Student: The target is an IclR family transcriptional regulator from Eubacteriales.

Target sequence: MQLIDRALSALEILGKNLEGLSVSELSEALGIPASSTHRILSSLKANHFVLQDEETKRYRLGYKICGIAAGIAIGNVLTITARGPMKRLAEKIDRNVVLCVMERGAVMNLTCIERKDSNMYMVKIGYEMPLYSTSAGRVFAAYMERGEALSVLGEEQRTKTTPYTKTDLQELNDELERIRRDGYALIDEELQMGIQGVACPILDSFGEPAAALAFTTMKGSGEAELAEKIEELKKCAKEISEAIC

Starting minibinder sequence: SDEEKDIEKIIMTLLTIYNGMLVRKYAPGDKRLEKMVDEMYKLARENDEDEFIKLYDKFNEEMIEAVDEKEDAQ

Tutor: Every effect reflects how a prediction model rates the interface, so structures and outcomes alike are computed, not measured.

Student: What does Tyr41→Phe do in the binder's second helix?

Tutor: The design ranks about the same, so the starting sequence remains the parent, the design each step builds on. Either ring lies against target Glu12 and Lys16, suggesting that the hydroxyl adds little.

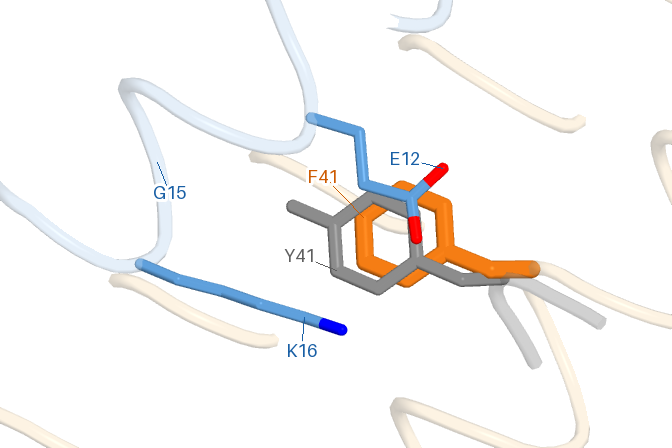
Tyr41→Phe, with the old side chain gray, the new one orange, and target Glu12, Gly15 and Lys16 blue. Each close-up shows one of several predicted models, with close polar atoms joined by dashes; only those that persist from model to model count as bonds in the text.

Student: And Ile64→Leu, in the third helix?

Tutor: It ranks level with the parent and is not kept. Both isomers touch target Thr79, Ile80 and Arg83, so this spot seems to tolerate either branching pattern.

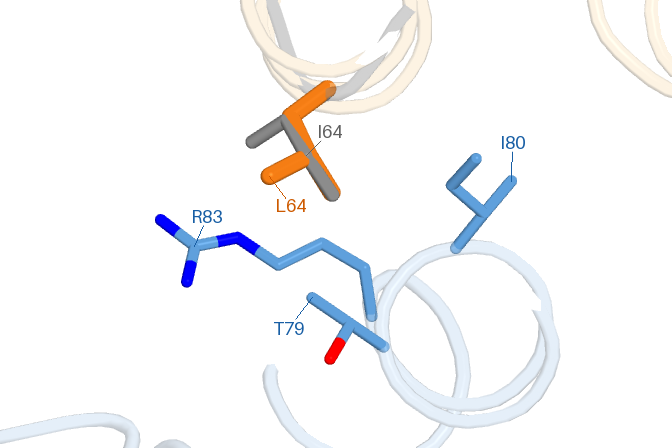
Ile64→Leu beside target Thr79, Ile80 and Arg83.

Student: What about Tyr41→Phe/Asn47→Gly/Val67→Ile?

Tutor: That ranks higher and becomes the parent. Binder Ile67 keeps valine's contact with target Arg83 and, one carbon larger, also reaches Ile80. Binder Phe41 now touches only target Glu12, while loop position 47 has no lasting contact before or after. The added nonpolar packing at 67 is a plausible cause, but it is not isolated.

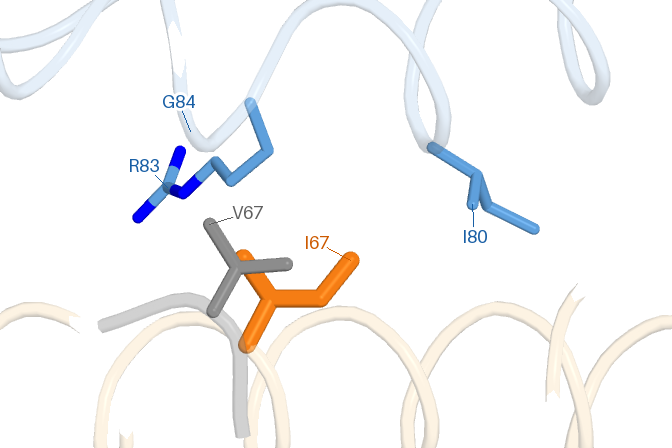
Val67→Ile with target Ile80, Arg83 and Gly84.

Student: How does Ile17→His/Leu22→Ile/Phe59→His fare?

Tutor: It ranks far lower and is dropped. In the binder's first helix, position 17 leaves target Leu11 and Glu12 for Gly15, and position 22 now only grazes target Ile80. A polar histidine may suit the leucine's surroundings poorly. Binder position 59 has no stable target contact either way, so any effect there is presumably indirect.

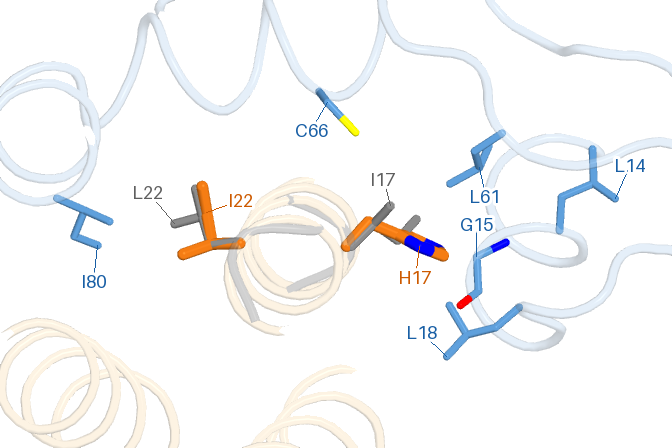
Ile17→His/Leu22→Ile, with the old binder overlaid on the new pose, near target Gly15, Leu18 and Ile80.

Student: What happens with Arg24→Pro?

Tutor: This single replacement ranks far lower, so arginine stays. Binder Arg24 rests against target Lys16 and hydrogen-bonds to its backbone, and proline does neither. Lacking an amide hydrogen, proline may also distort the first helix.

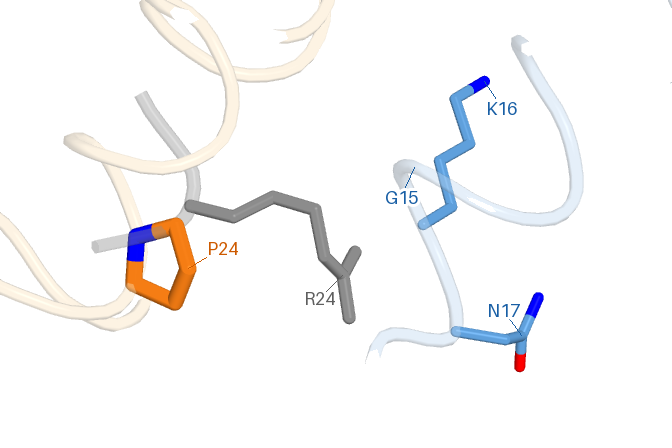
Arg24→Pro near target Gly15, Lys16 and Asn17.

Student: And Tyr18→Glu/Arg24→Ser/Tyr56→Ala?

Tutor: The result ranks lower, and the parent stands. Binder Tyr18 covers target Ile65, Cys66, Ala69 and Val77, whereas glutamate reaches only the latter two and brings charge to a nonpolar patch. The short Ser24 and Ala56 lose the binder's contacts at those positions with target Lys16 and Asn76, respectively. Any of these could contribute.

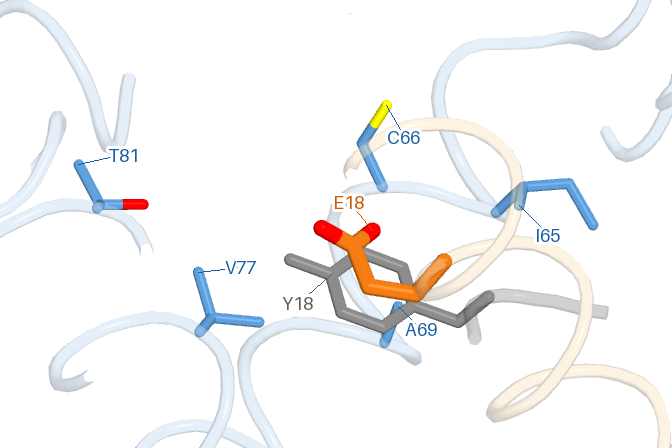
Tyr18→Glu among target Ile65, Cys66, Ala69 and Val77.

Student: What does Glu71→Tyr do?

Tutor: The ranking hardly moves, and glutamate is retained. Near the end of the binder's third helix, tyrosine trades a salt bridge with target Arg88 for a hydrogen bond to target Glu91, while still lying along Lys87 and Arg88. The exchange may roughly balance.

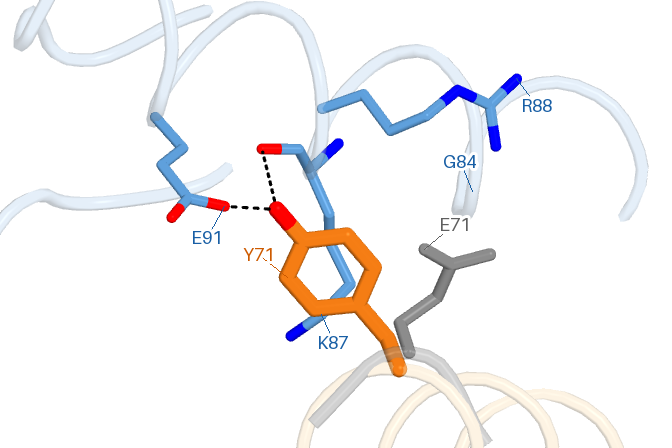
Glu71→Tyr with target Lys87, Arg88 and Glu91.

Student: How about Tyr18→Ile/Tyr56→Ser/Asp68→Glu?

Tutor: This step ranks far lower and is discarded. In the parent, these positions respectively meet the target's patch around Ala69, its Asn76, and its positive Arg83 and Lys87. The variant cannot be placed reliably on the target, so there are no new contacts to explain the fall.

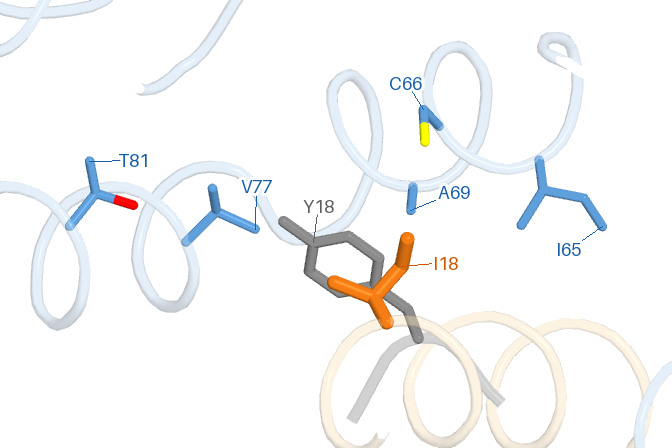
Tyr18→Ile with target Ile65, Cys66, Ala69 and Val77.

Student: What comes of Leu14→Phe/Tyr18→Leu/Leu22→Phe?

Tutor: It ranks higher, and all three replacements carry forward. Binder position 14 shifts from target Leu8 and Ile68 to Phe49, Ile65 and Ile68. Binder Phe22 adds target Val77 to the existing Ile80 contact, while binder Leu18 keeps only target Ala69. The two new rings appear to take over nonpolar surface that the tyrosine between them gives up, though their separate shares are unknown.

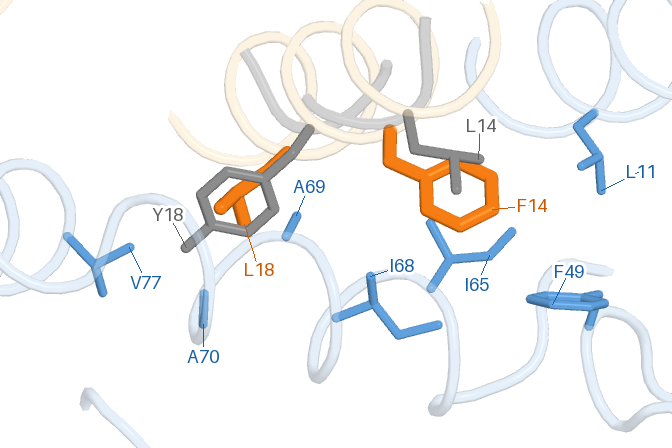
Leu14→Phe/Tyr18→Leu near target Phe49, Ile65, Ile68 and Ala69.

Student: And Leu18→Tyr/Phe22→Leu/Phe41→Tyr?

Tutor: Restoring those starting residues ranks far lower, so the parent is unchanged. Binder Tyr18 regains target Cys66 and Val77, binder Leu22 loses Val77, and position 41 keeps its partners. The hydrogen bond from binder Tyr56 to target Asn76 also disappears. Since the exchange at 41 is neutral in the first step, the pairing at 18 and 22 seems the likelier cause.

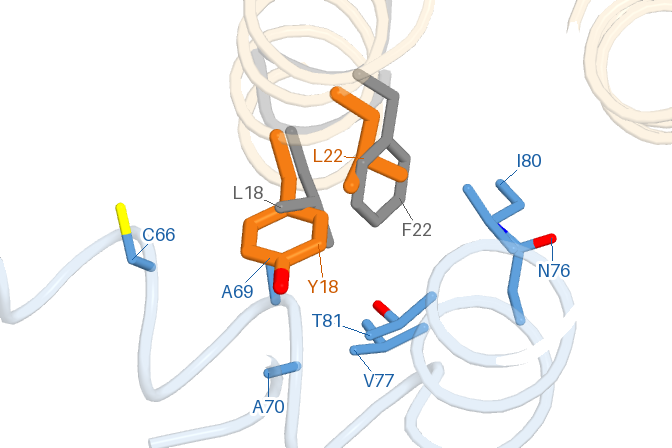
Leu18→Tyr/Phe22→Leu beside target Cys66, Ala69, Val77 and Ile80.

Student: Where does Lys9→Ile/Phe14→Val/Leu15→Met land?

Tutor: Lower than the parent, so it is set aside. Binder position 9 gives up a salt bridge with target Asp5, and the small valine at 14 no longer reaches target Phe49. Binder Met15 merely brushes target Ile72, where leucine sits against both Ala69 and Ile72. All three thin the first helix's contacts, so none can be singled out.

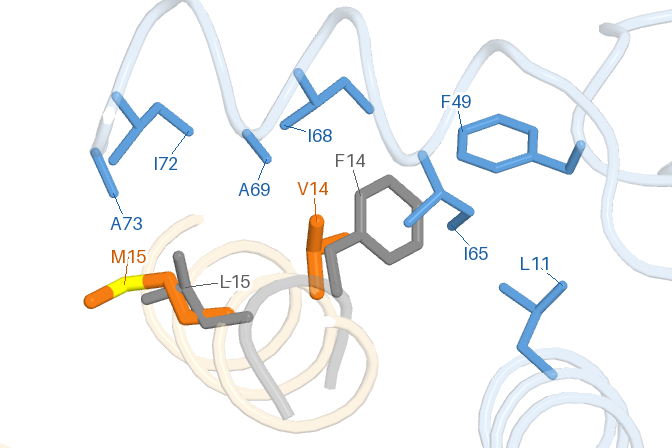
Phe14→Val/Leu15→Met with target Phe49, Ile65, Ile68, Ala69 and Ile72.

Student: What about Met21→Tyr/Phe41→Lys/Asp68→Pro?

Tutor: It ranks far lower and is not adopted. No trustworthy arrangement of the complex emerges, so explanations are conjecture. Tyrosine might crowd the methionine's site against target Leu18, Leu61 and Cys66, and lysine might repel target Lys16. Proline cannot make aspartate's salt bridges to target Arg83 and Lys87, and may kink the third helix.

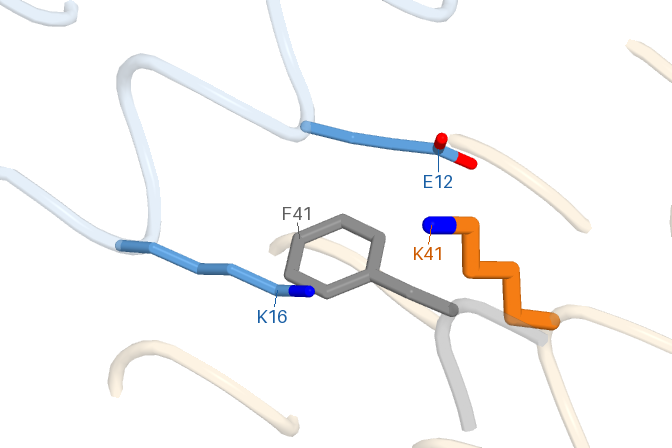
Phe41→Lys with target Glu12 and Lys16.

Student: And Phe41→Tyr/Arg45→His/Tyr56→Leu?

Tutor: That combination ranks lower, leaving the parent in place. Binder position 41 still meets target Glu12 and Lys16, but histidine at 45, shorter and mostly uncharged, loses arginine's salt bridge to Glu12. Binder Leu56 has no hydroxyl to bond with target Asn76. These polar losses probably matter more than the change at 41.

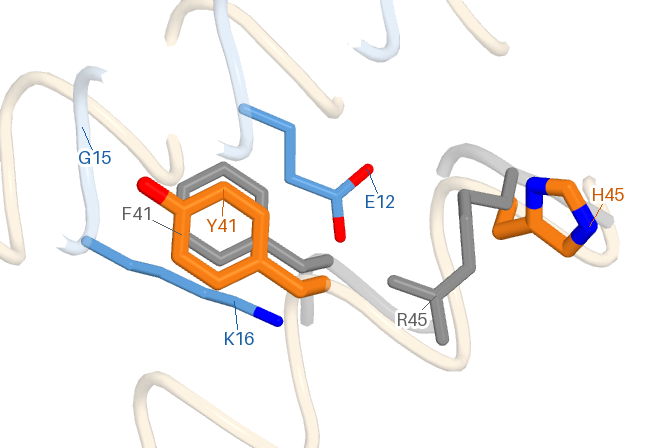
Phe41→Tyr/Arg45→His near target Glu12, Gly15 and Lys16.

Student: What does Asn60→Leu do?

Tutor: The design ranks higher and is the new parent. Asparagine, in the binder's third helix, touches only target Asn76. Leucine keeps that contact and adds target Thr79 and Ile80. This replacement stands alone, so the gain belongs to it, probably because a nonpolar side chain better matches those residues' methyl groups.

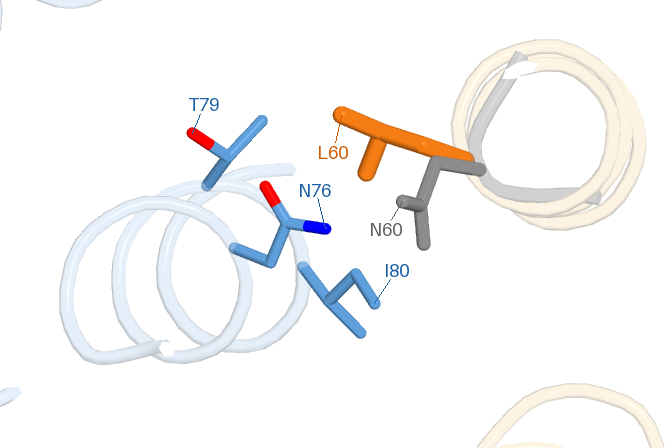
Asn60→Leu beside target Asn76, Thr79 and Ile80.

Student: How does Met21→Leu/Met63→Leu/Glu71→Tyr compare?

Tutor: It ranks lower, and none of it is kept. Binder Leu21 holds target Leu18 but loses Cys66, while position 63 still touches target Ile80. Binder Tyr71 repeats its earlier neutral trade, which points toward the methionines, whose length and flexibility may fit better. Nearby, binder Leu60 loses target Thr79, and binder Ile67 loses target Ile80.

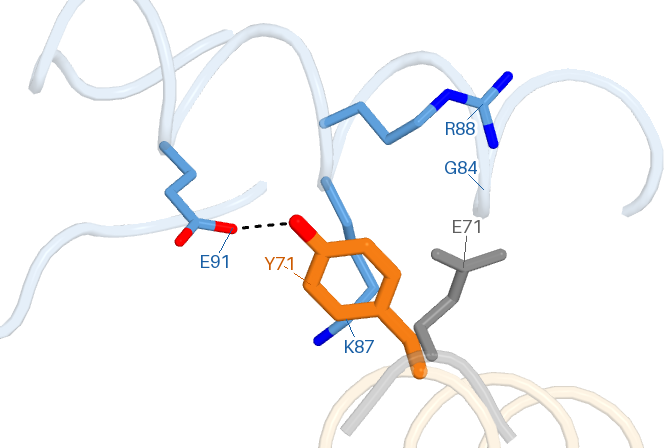
Glu71→Tyr beside target Gly84, Lys87, Arg88 and Glu91.

Student: And Phe14→Leu/Phe22→Leu/Ile64→Leu?

Tutor: This ranks lower, so the parent holds. Binder Leu14 loses target Phe49 and only skims Ile65, Ile68 and Ala69, while binder Leu22 loses target Val77. Binder Leu64 adds target Ile80 and is neutral alone in an earlier step, so the missing rings are the likelier cause.

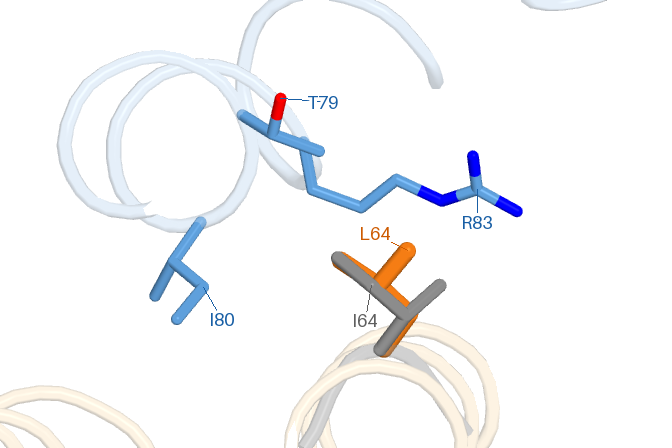
Ile64→Leu with target Thr79, Ile80 and Arg83.

Student: Which design is best overall?

Tutor: The parent that emerges from Asn60→Leu ranks far higher than the start, with a confidently predicted interface. It carries Leu14→Phe/Tyr18→Leu/Leu22→Phe/Tyr41→Phe/Asn47→Gly/Asn60→Leu/Val67→Ile.

Final sequence: SDEEKDIEKIIMTFLTILNGMFVRKYAPGDKRLEKMVDEMFKLAREGDEDEFIKLYDKFLEEMIEAIDEKEDAQ

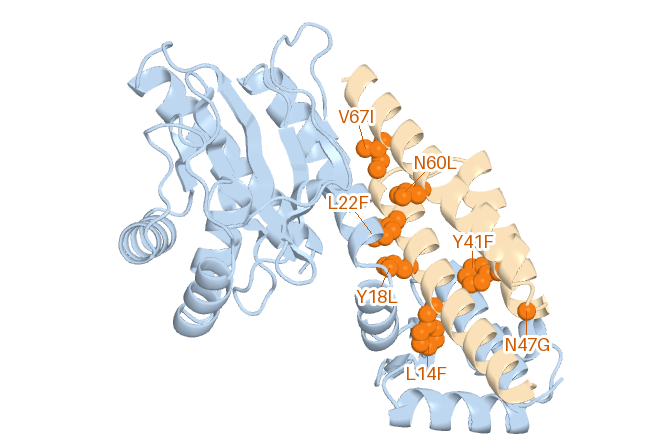
The final complex, with the target pale blue, the binder pale orange, and side chains that differ from the start as orange spheres.

Student: So what does this target want from a binder?

Tutor: The predictions favor a nonpolar center. Binder Phe14 and Phe22, with leucine at 18 between them, cover target Phe49, Ile65, Ile68, Ala69, Val77 and Ile80. Binder Leu60, the one isolated gain, joins Met63 and Ile67 around target Ile80. Combined replacements also suggest keeping binder Leu15, Ile17 and Met21.

Around that center, the predictions favor binder Arg24 and, less certainly, polar pairings of binder Lys9, Arg45, Tyr56 and Asp68 with target Asp5, Glu12, Asn76 and Arg83, respectively. The binder tolerates tyrosine or phenylalanine at 41, isoleucine or leucine at 64, and glutamate or tyrosine at 71. The lower-ranked designs argue against helical prolines, polar residues facing the nonpolar patch, and shrinking the rings at 14 and 22.